An isoleucine on a strand of small ribosomal subunit protein uS10 sat at the centre of this binding site, with side chains from the starting nanobody's CDR loops and framework gathered around it. All structures and binding effects described here were predicted by a model, and none is an experimental result.

The uS10 target sequence: MSMAEKKPEVPQISAKNWVRITLTAANVKPLEVVSADLIKRAKDQNLRVKGPVRMPTKILRITTRKTPCGEGSKTWDRFQMRIHKRVIDLLSTDEAAQQLKHIYLEPGVNCDVKVAGDA

The starting nanobody: QVQLQESGGGLVQPGGSLRLSCAASGFSNKDIVFGWVRQAPGEGREWVSAIIQLVDAPYYADSVKGRFTIARDNVKNTLYLLMDSLKSDDTAVYYCARAEIDEDTMKATFSYWGQGTQVTVSS

Predicted structure:
């Protein structure tokens, strides 16, 4: 029925793979809320869950290069922030993992989903 | 080639509002910082605001918090700065700037600048 598939990935129907969900945020509170809810929903679907792993907090530093116009002595402002990171692994089909991601999109929390290697 | 083009500056009275735009092209879209820097007459450049994709969040300098709003249109690859309650101290050339984050060192240095757009707040 559908026209030639757009691009379908190879159909991996029913296959379960480890899927890594990486959550990053500047604020810990929404990060904890999102990670807890994601784990609860995954367990409600009887998915095997590892994590959350709390990665070490890193400090992002943003500085401006010395100005190309050469106007001397001016000091550039610096901007820095803490980046908090949680990693959650699920033994899941790709469609189940994407469905979990789509249920919860919180402002200020970046969510990245990657299928781990196979084997 | 990286290109940044600012627009939307002008003359406005104190308490007024302006919207600045920055059209961007030629960038990879990974882990970038996209923001606004301003330079007042006789002074160096000062950070105003940025969006940091890694945390999906905007950030503001203390001098503009509550008055300015940064927004990004990912479809048009355009960055906006909505400036409300403008003061004479906001008079400056405003530059759009973009950088990539080095995740190993967690540093970002802005190497891409537009030509700037003048904002003048004067009675």
């Amino acid at each position: 029925m559908s026209m030639a598939e757009k691009k379908p990935e190879v159909p991996q129907i029913s296959a379960k793979n480890w899927v890594r969900i990486t959550l990053t945020a500047a604020n810990v509170k929404p990060l904890e809320v999102v990670s807890a809810d994601l784990i609860k929903r995954a367990k409600d679907q009887n998915l095997r869950v590892k994590g959350p792993v709390r990665m070490p907090t890193k400090i992002l530093r943003i500085t401006t290069r010395k100005t190309p116009c050469g106007e001397g002595s001016k000091t550039w402002d610096r901007f820095q922030m803490r980046i908090h990171k949680r990693v959650i692994d699920l033994l899941s089909t790709d469609e189940a993992a994407q469905q979990l991601k789509h249920i919860y999109l919180e402002p200020g929390v970046n969510c990245d989903v990657k299928v781990a290697g196979d084997a | 080639q990286v290109q940044l083009q600012e627009s939307g500056g002008g003359l406005v009275q104190p308490g007024g509002s302006l919207r600045l735009s920055c059209a961007a092209s030629g960038f990879s879209n990974k882990d970038i910082v996209f923001g606004w820097v301003r330079q007042a007459p006789g002074e160096g450049r000062e950070w105003v605001s940025a969006i940091i994709q890694l945390v999906d969040a905007p950030y503001y300098a203390d001098s503009v918090k509550g008055r300015f709003t940064i927004a990004r249109d990912n479809v048009k690859n355009t960055l906006y700065l909505l400036m409300d309650s403008l003061k004479s101290d906001d008079t400056a050339v405003y530059y759009c700037a973009r950088a990539e984050i080095d995740e190993d060192t967690m540093k970002a240095t802005f190497s891409y600048w537009g030509q700037g757009t003048q904002v003048t707040v004067s009675s």

Residues are numbered sequentially along each chain, without an antibody numbering scheme. The central isoleucine was target Ile62. The binder's CDR3 paired with the backbone on either side of it, at Arg61 and Thr63, while CDR2 covered target Phe79 and Met81 and reached across to Thr24, Ala25 and Ala26.

The first mutant carried p.Asp56Asn in CDR2, where the aspartate had only grazed target Gly108 and Asn110. Computed binding went up, and the change entered the parent sequence. Asn56 made a main-chain hydrogen bond with Gly108, bonded to the backbone of Val109 and rested against Asn110, although binder Trp47 lost contact with target Ile62. An amide can donate hydrogen bonds where a carboxylate cannot, which probably suited the backbone carbonyls of this loop.

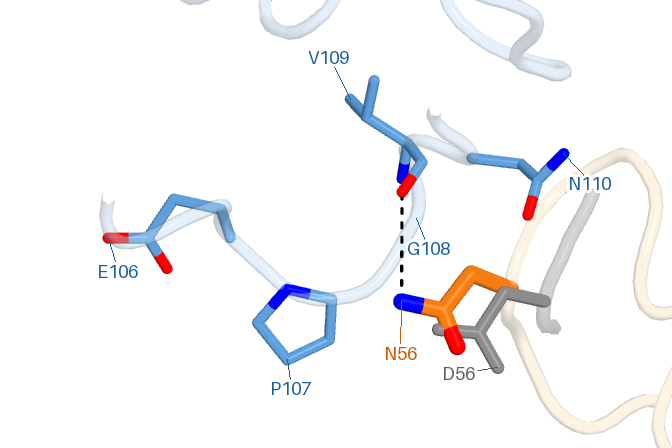
The p.Asp56Asn change beside target Glu106 to Asn110, with the old side chain in gray, the new one in orange and target residues in blue. In every panel, a dashed line is a polar contact in that particular model; only those that persist from model to model count as bonds in the text.

Next, p.Leu54Trp, p.Asn56Ile and p.Tyr59Phe were made together. Leu54 had hydrogen-bonded through its backbone to target Thr24, Asn56 had held the Gly108 loop, and Tyr59 had lain against Phe79 and Met81. Predicted affinity was far lower. The nanobody could not be placed reliably on the target, so there were no new contacts to interpret, and the loss could not be assigned to any one change.

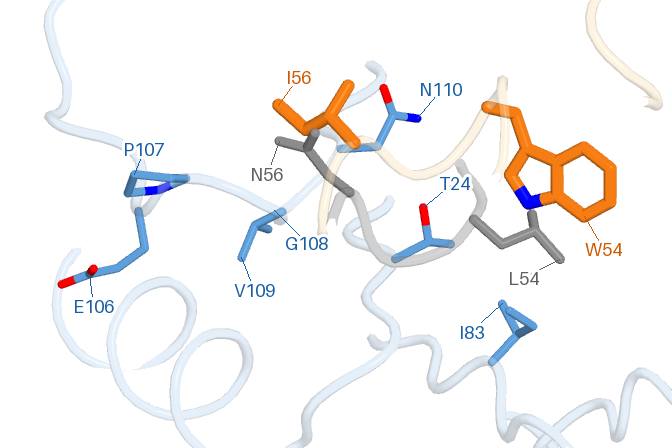
The p.Asn56Ile and p.Leu54Trp changes, with target Thr24, Ile83 and Glu106 to Asn110.

With p.Gln53Pro, proline replaced a CDR2 glutamine that just brushed target Asn110. Computed binding was about the same, and the parent sequence stood. Proline made equally faint contact, suggesting that the glutamine side chain contributed little and that the loop could accept a stiffer residue here.

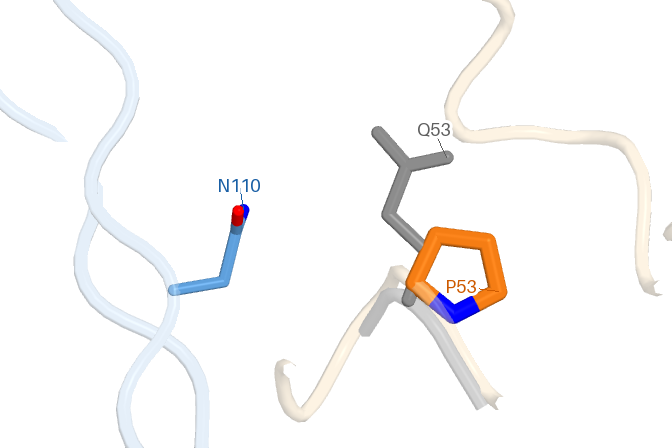
The p.Gln53Pro change next to target Asn110.

On its own, p.Tyr59Phe removed the hydroxyl from the ring lying against target Phe79 and Met81. Predicted affinity hardly moved, and tyrosine stayed. Phe59 kept Met81 but not Phe79, and binder Ala108 slipped off target Ile62. The hydroxyl appeared dispensable on this nonpolar patch.

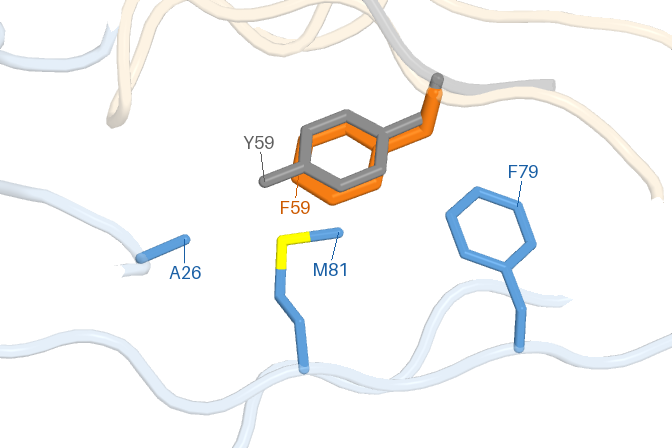
The p.Tyr59Phe change among target Ala26, Phe79 and Met81.

The p.Asn56Phe mutant put an aromatic ring in place of the amide at target Gly108, Val109 and Asn110. The result was a large predicted loss, and no dependable bound structure emerged. Phenylalanine is bulky and lacks asparagine's hydrogen-bonding groups, so a need for a compact donor is a plausible explanation. That would also fit the earlier results with aspartate and isoleucine.

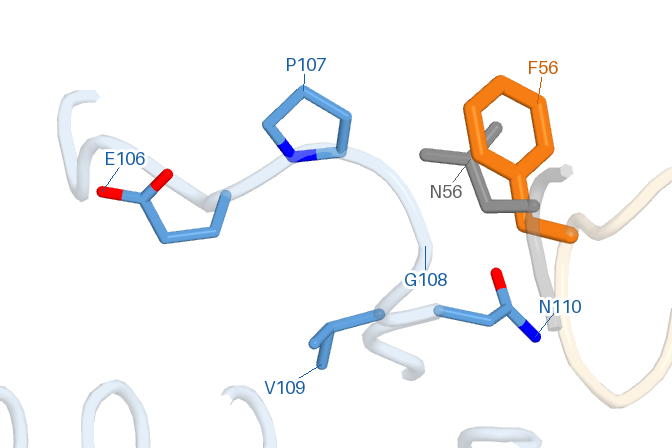
The p.Asn56Phe change alongside target Glu106 to Asn110.

In CDR3, p.Ala108Leu enlarged a residue that paired with the backbone of target Arg61 and Thr63 and touched Ile62. This mutant underperformed in silico. Leucine preserved those contacts and reached Leu60 as well, but binder Val33 lost target Ile62 and binder Met106 lost target Ile83. The extra bulk seemed to come at the expense of its neighbours' fit.

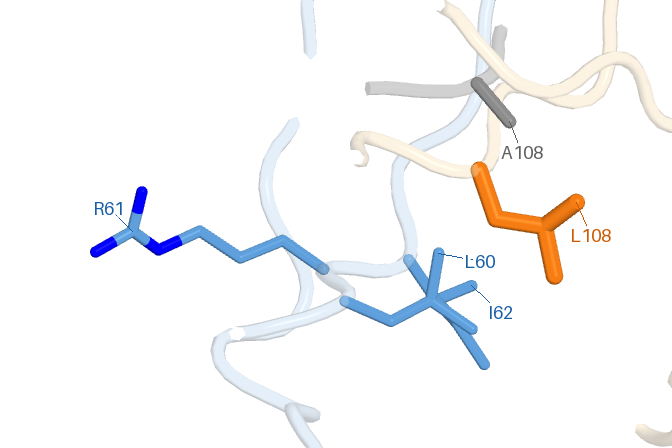
The p.Ala108Leu change against target Leu60, Arg61 and Ile62.

Back in CDR2, p.Ala57Arg introduced a long, positive side chain where alanine had scarcely met target Gly108. Computed binding stayed level, and the change was not kept. Arginine engaged Gly108 no more closely, while binder Lys30 came near the similarly charged target Lys114. Position 57 probably had room to spare at the rim of the interface.

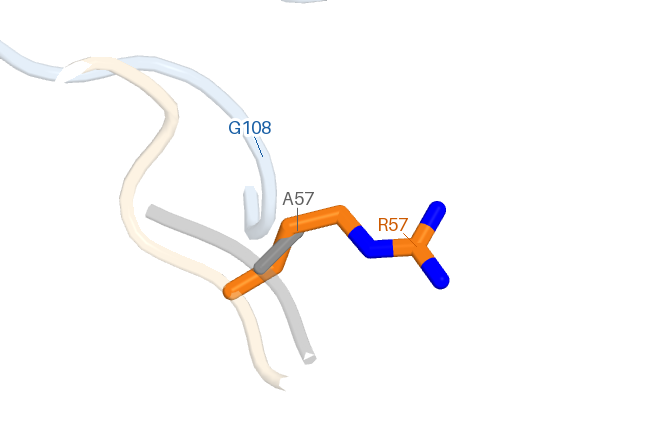
The p.Ala57Arg change near target Gly108.

Another mutant combined p.Leu54Ser, p.Ala108Ile and p.Phe110Ser. Leu54 had bonded to target Thr24, while Ala108 and Phe110 between them had lined the strand from Arg61 to Thr64. It was expected to be a much weaker binder. Ser54 kept the Thr24 bond and touched Ile83, but neither Ile108 nor Ser110 held any lasting contact. Binder Met106 also lost its backbone pairing with target Arg61, though binder Trp47 picked up Thr64. The release of CDR3 from the strand was a likely cause, but the changes' separate effects were unresolved.

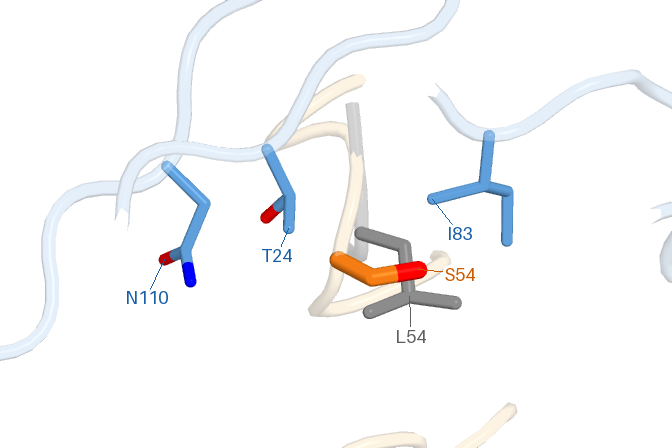
The p.Leu54Ser change with target Thr24, Ile83 and Asn110.

The p.Lys107Thr change shortened a CDR3 side chain in glancing contact with target Arg61. Predicted affinity was essentially unchanged, so lysine remained. Threonine skimmed Leu60 and Arg61, and binder Ala108 lost its contact with target Ile62. Removing a positive charge near an arginine might have helped, but the two were presumably too loosely associated for it to matter.

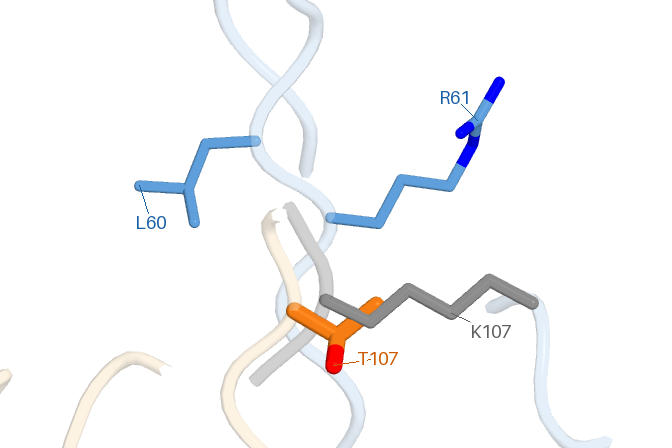
The p.Lys107Thr change beside target Leu60 and Arg61.

With p.Phe110Thr, a small polar residue replaced one that covered target Ile62 and Thr64 and paired with the backbone of Thr63. The mutant roughly matched the parent sequence in silico and was not adopted. Thr110 gave up the packing but hydrogen-bonded to the Thr63 backbone, and binder Trp47 returned to target Ile62. Those contacts may have made up for the missing ring.

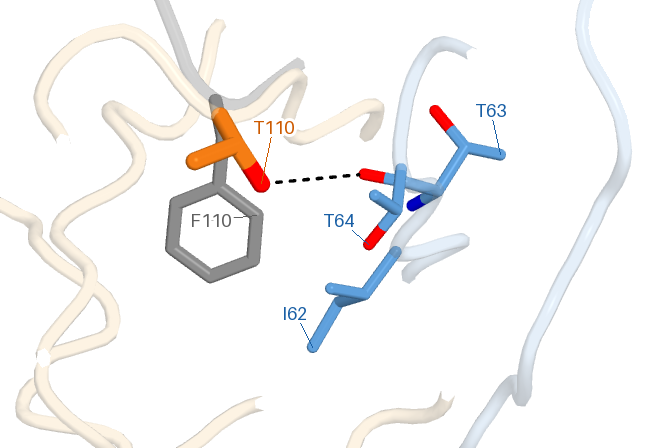
The p.Phe110Thr change along target Ile62, Thr63 and Thr64.

Next door, p.Thr109Glu replaced a threonine that hydrogen-bonded to target Thr63. This brought a predicted gain and was carried forward. Glu109 lay against target Arg65 instead, and target Ile62 regained binder Trp47 while losing Ala108. A longer, negative side chain plausibly suited this basic stretch of the target, although no salt bridge was seen.

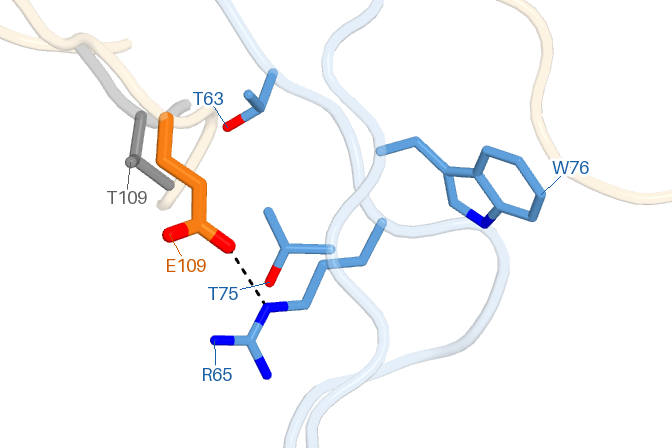
The p.Thr109Glu change with target Thr63, Arg65, Thr75 and Trp76.

In the new parent sequence, binder Leu54 nestled against target Thr24 and Ile83 while keeping its backbone bond to Thr24. With p.Leu54Tyr, computed binding went down sharply. Tyrosine retained the bond and the Ile83 contact but no longer packed against Thr24. Elsewhere, binder Tyr59 gained target Met81 and binder Trp47 left Ile62. The flat ring may have fitted less well than a branched chain, though these modest shifts did not explain the size of the drop.

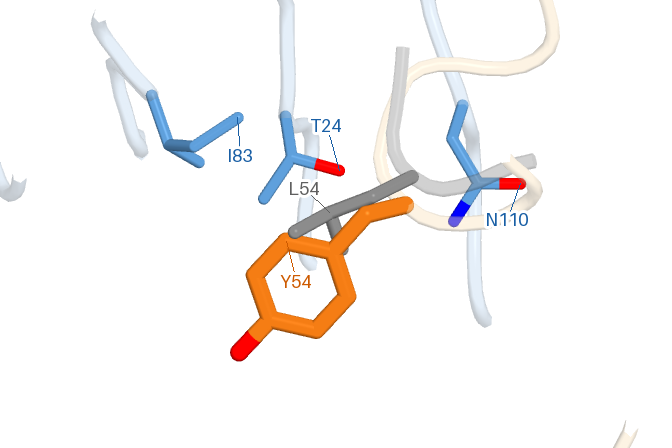
The p.Leu54Tyr change among target Thr24, Ile83 and Asn110.

The following mutant joined p.Lys30Ser and p.Asp31Tyr in CDR1 with p.Glu100Asp in CDR3. None of the old residues had been in consistent contact with the target. It outperformed the parent sequence in silico, and all three changes were kept. Ser30 hydrogen-bonded to target Asn110 and Asp112, Tyr31 lightly brushed Lys85, and Asp100 made no stable contact, while binder Trp113 lost target Thr64. The serine's bonds offered the most visible explanation, but no mutant tested that change alone.

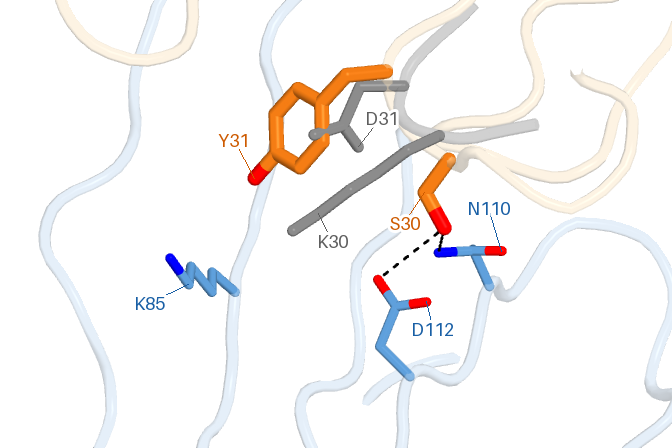
The p.Lys30Ser and p.Asp31Tyr changes near target Lys85, Asn110 and Asp112, with the old binder laid onto the new pose.

Then p.Val55Phe enlarged the CDR2 valine that sat against target Ala25, Ala26 and Met81. Predicted affinity was much lower. The ring kept both alanines, left Met81 and spread onto Thr24, Ile83 and Asn110, and binder Ala50 gained target Phe79. However, binder Ser30 lost its bonds to Asn110 and Asp112, and Leu54 lost its bond to Thr24. The ring apparently crowded out polar contacts that were worth more than the added packing.

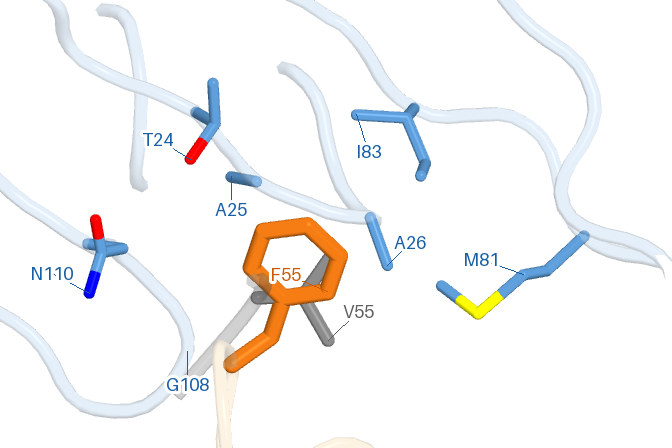
The p.Val55Phe change with target Thr24 to Ala26, Met81, Ile83 and Asn110.

The p.Leu54Phe mutant exchanged the leucine at target Thr24 and Ile83 for a ring with no hydroxyl. It underperformed by a wide margin in silico. Phe54 touched Ile83 and bonded through its backbone to Thr24 and Asn110 but, like tyrosine, stopped packing against Thr24. Binder Ser30 lost its hydrogen bonds and Val55 lost target Ala26, while binder Arg45, Trp47 and Ile52 found new contacts. Such scattered shifts suggested that the nanobody had to resettle to accommodate the ring.

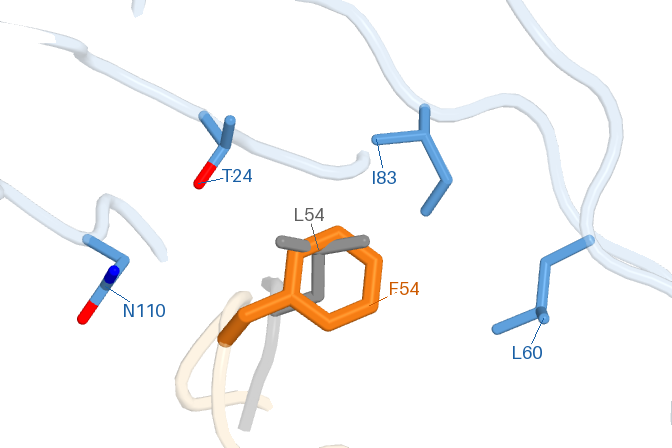
The p.Leu54Phe change among target Thr24, Leu60, Ile83 and Asn110.

In CDR1, p.Val33Tyr replaced a valine resting on target Ile62. This mutant was expected to be a weaker binder. Tyrosine still touched Ile62, and binder Gln53 gained a bond to target Asn110. However, binder Arg45 lost its backbone pairing with target Lys66, Ala108 lost a bond to Thr63, and Glu109 came away from Trp76. The larger side chain probably nudged the neighbouring framework and CDR3 out of position.

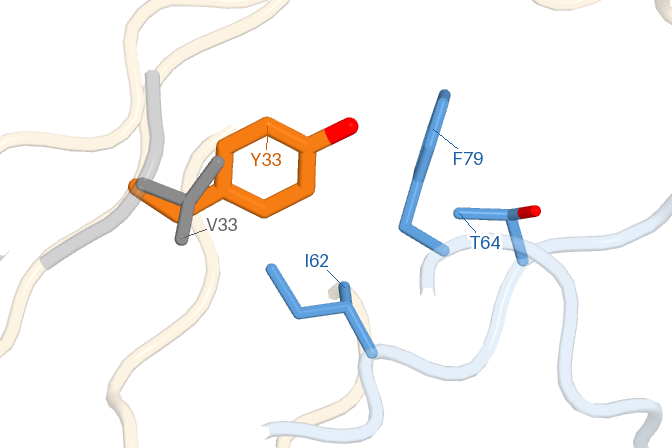
The p.Val33Tyr change with target Ile62, Thr64 and Phe79.

With p.Lys107Gln, a neutral amide replaced the lysine that skirted target Arg61. Computed binding held steady, and the parent sequence was retained. Glutamine made the same marginal contact, agreeing with the threonine mutant that this side chain likely mattered little.

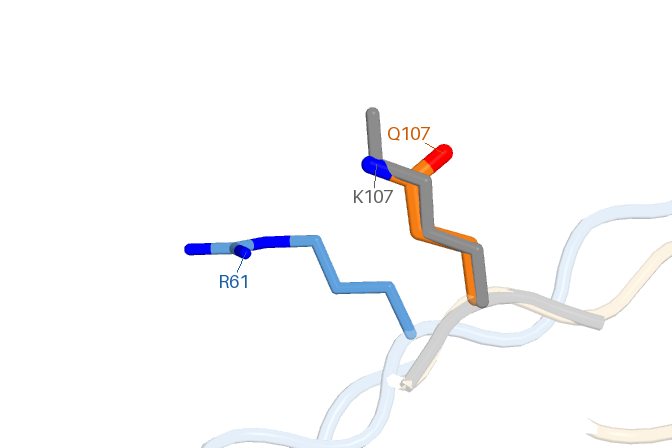
The p.Lys107Gln change next to target Arg61.

The best design overall carried p.Lys30Ser, p.Asp31Tyr, p.Asp56Asn, p.Glu100Asp and p.Thr109Glu. Its predicted affinity was far higher than that of the starting nanobody, and its interface was modelled with confidence.

Its sequence: QVQLQESGGGLVQPGGSLRLSCAASGFSNSYIVFGWVRQAPGEGREWVSAIIQLVNAPYYADSVKGRFTIARDNVKNTLYLLMDSLKSDDTAVYYCARADIDEDTMKAEFSYWGQGTQVTVSS

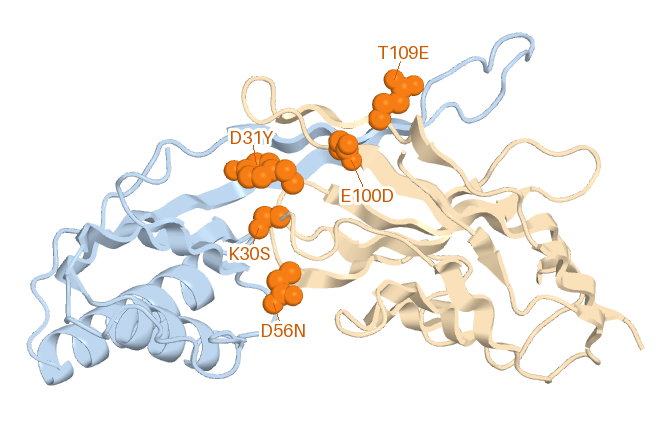
The whole final complex, with the target in pale blue, the binder in pale orange and side chains that differ from the start as orange spheres.

For this target, the predictions favored a binder that paired backbone to backbone with target Arg61 and Thr63 through CDR3 positions 106, 108 and 110. Around that pairing, binder Val33, Ile52, Tyr59, Ile101, Met106 and Phe110 covered the nonpolar surface formed by target Leu60, Ile62, Phe79, Met81 and Ile83. Phenylalanine was tolerated at binder position 59 and threonine at 110, as were the changes tried at 53, 57 and 107.

At the edges, the predictions favored well-matched polar residues on the binder: asparagine at 56 for the backbone of the target's Glu106 to Val109 loop, glutamate at 109 near target Arg65 and Trp76, and, less certainly, serine at 30 for target Asn110 and Asp112. The main thing to avoid was extra bulk where the fit already seemed close. Computed binding was best with Val33, Leu54, Val55, Asn56 and Ala108, and it fell with every aromatic tried at the first four of these positions and with leucine at the last.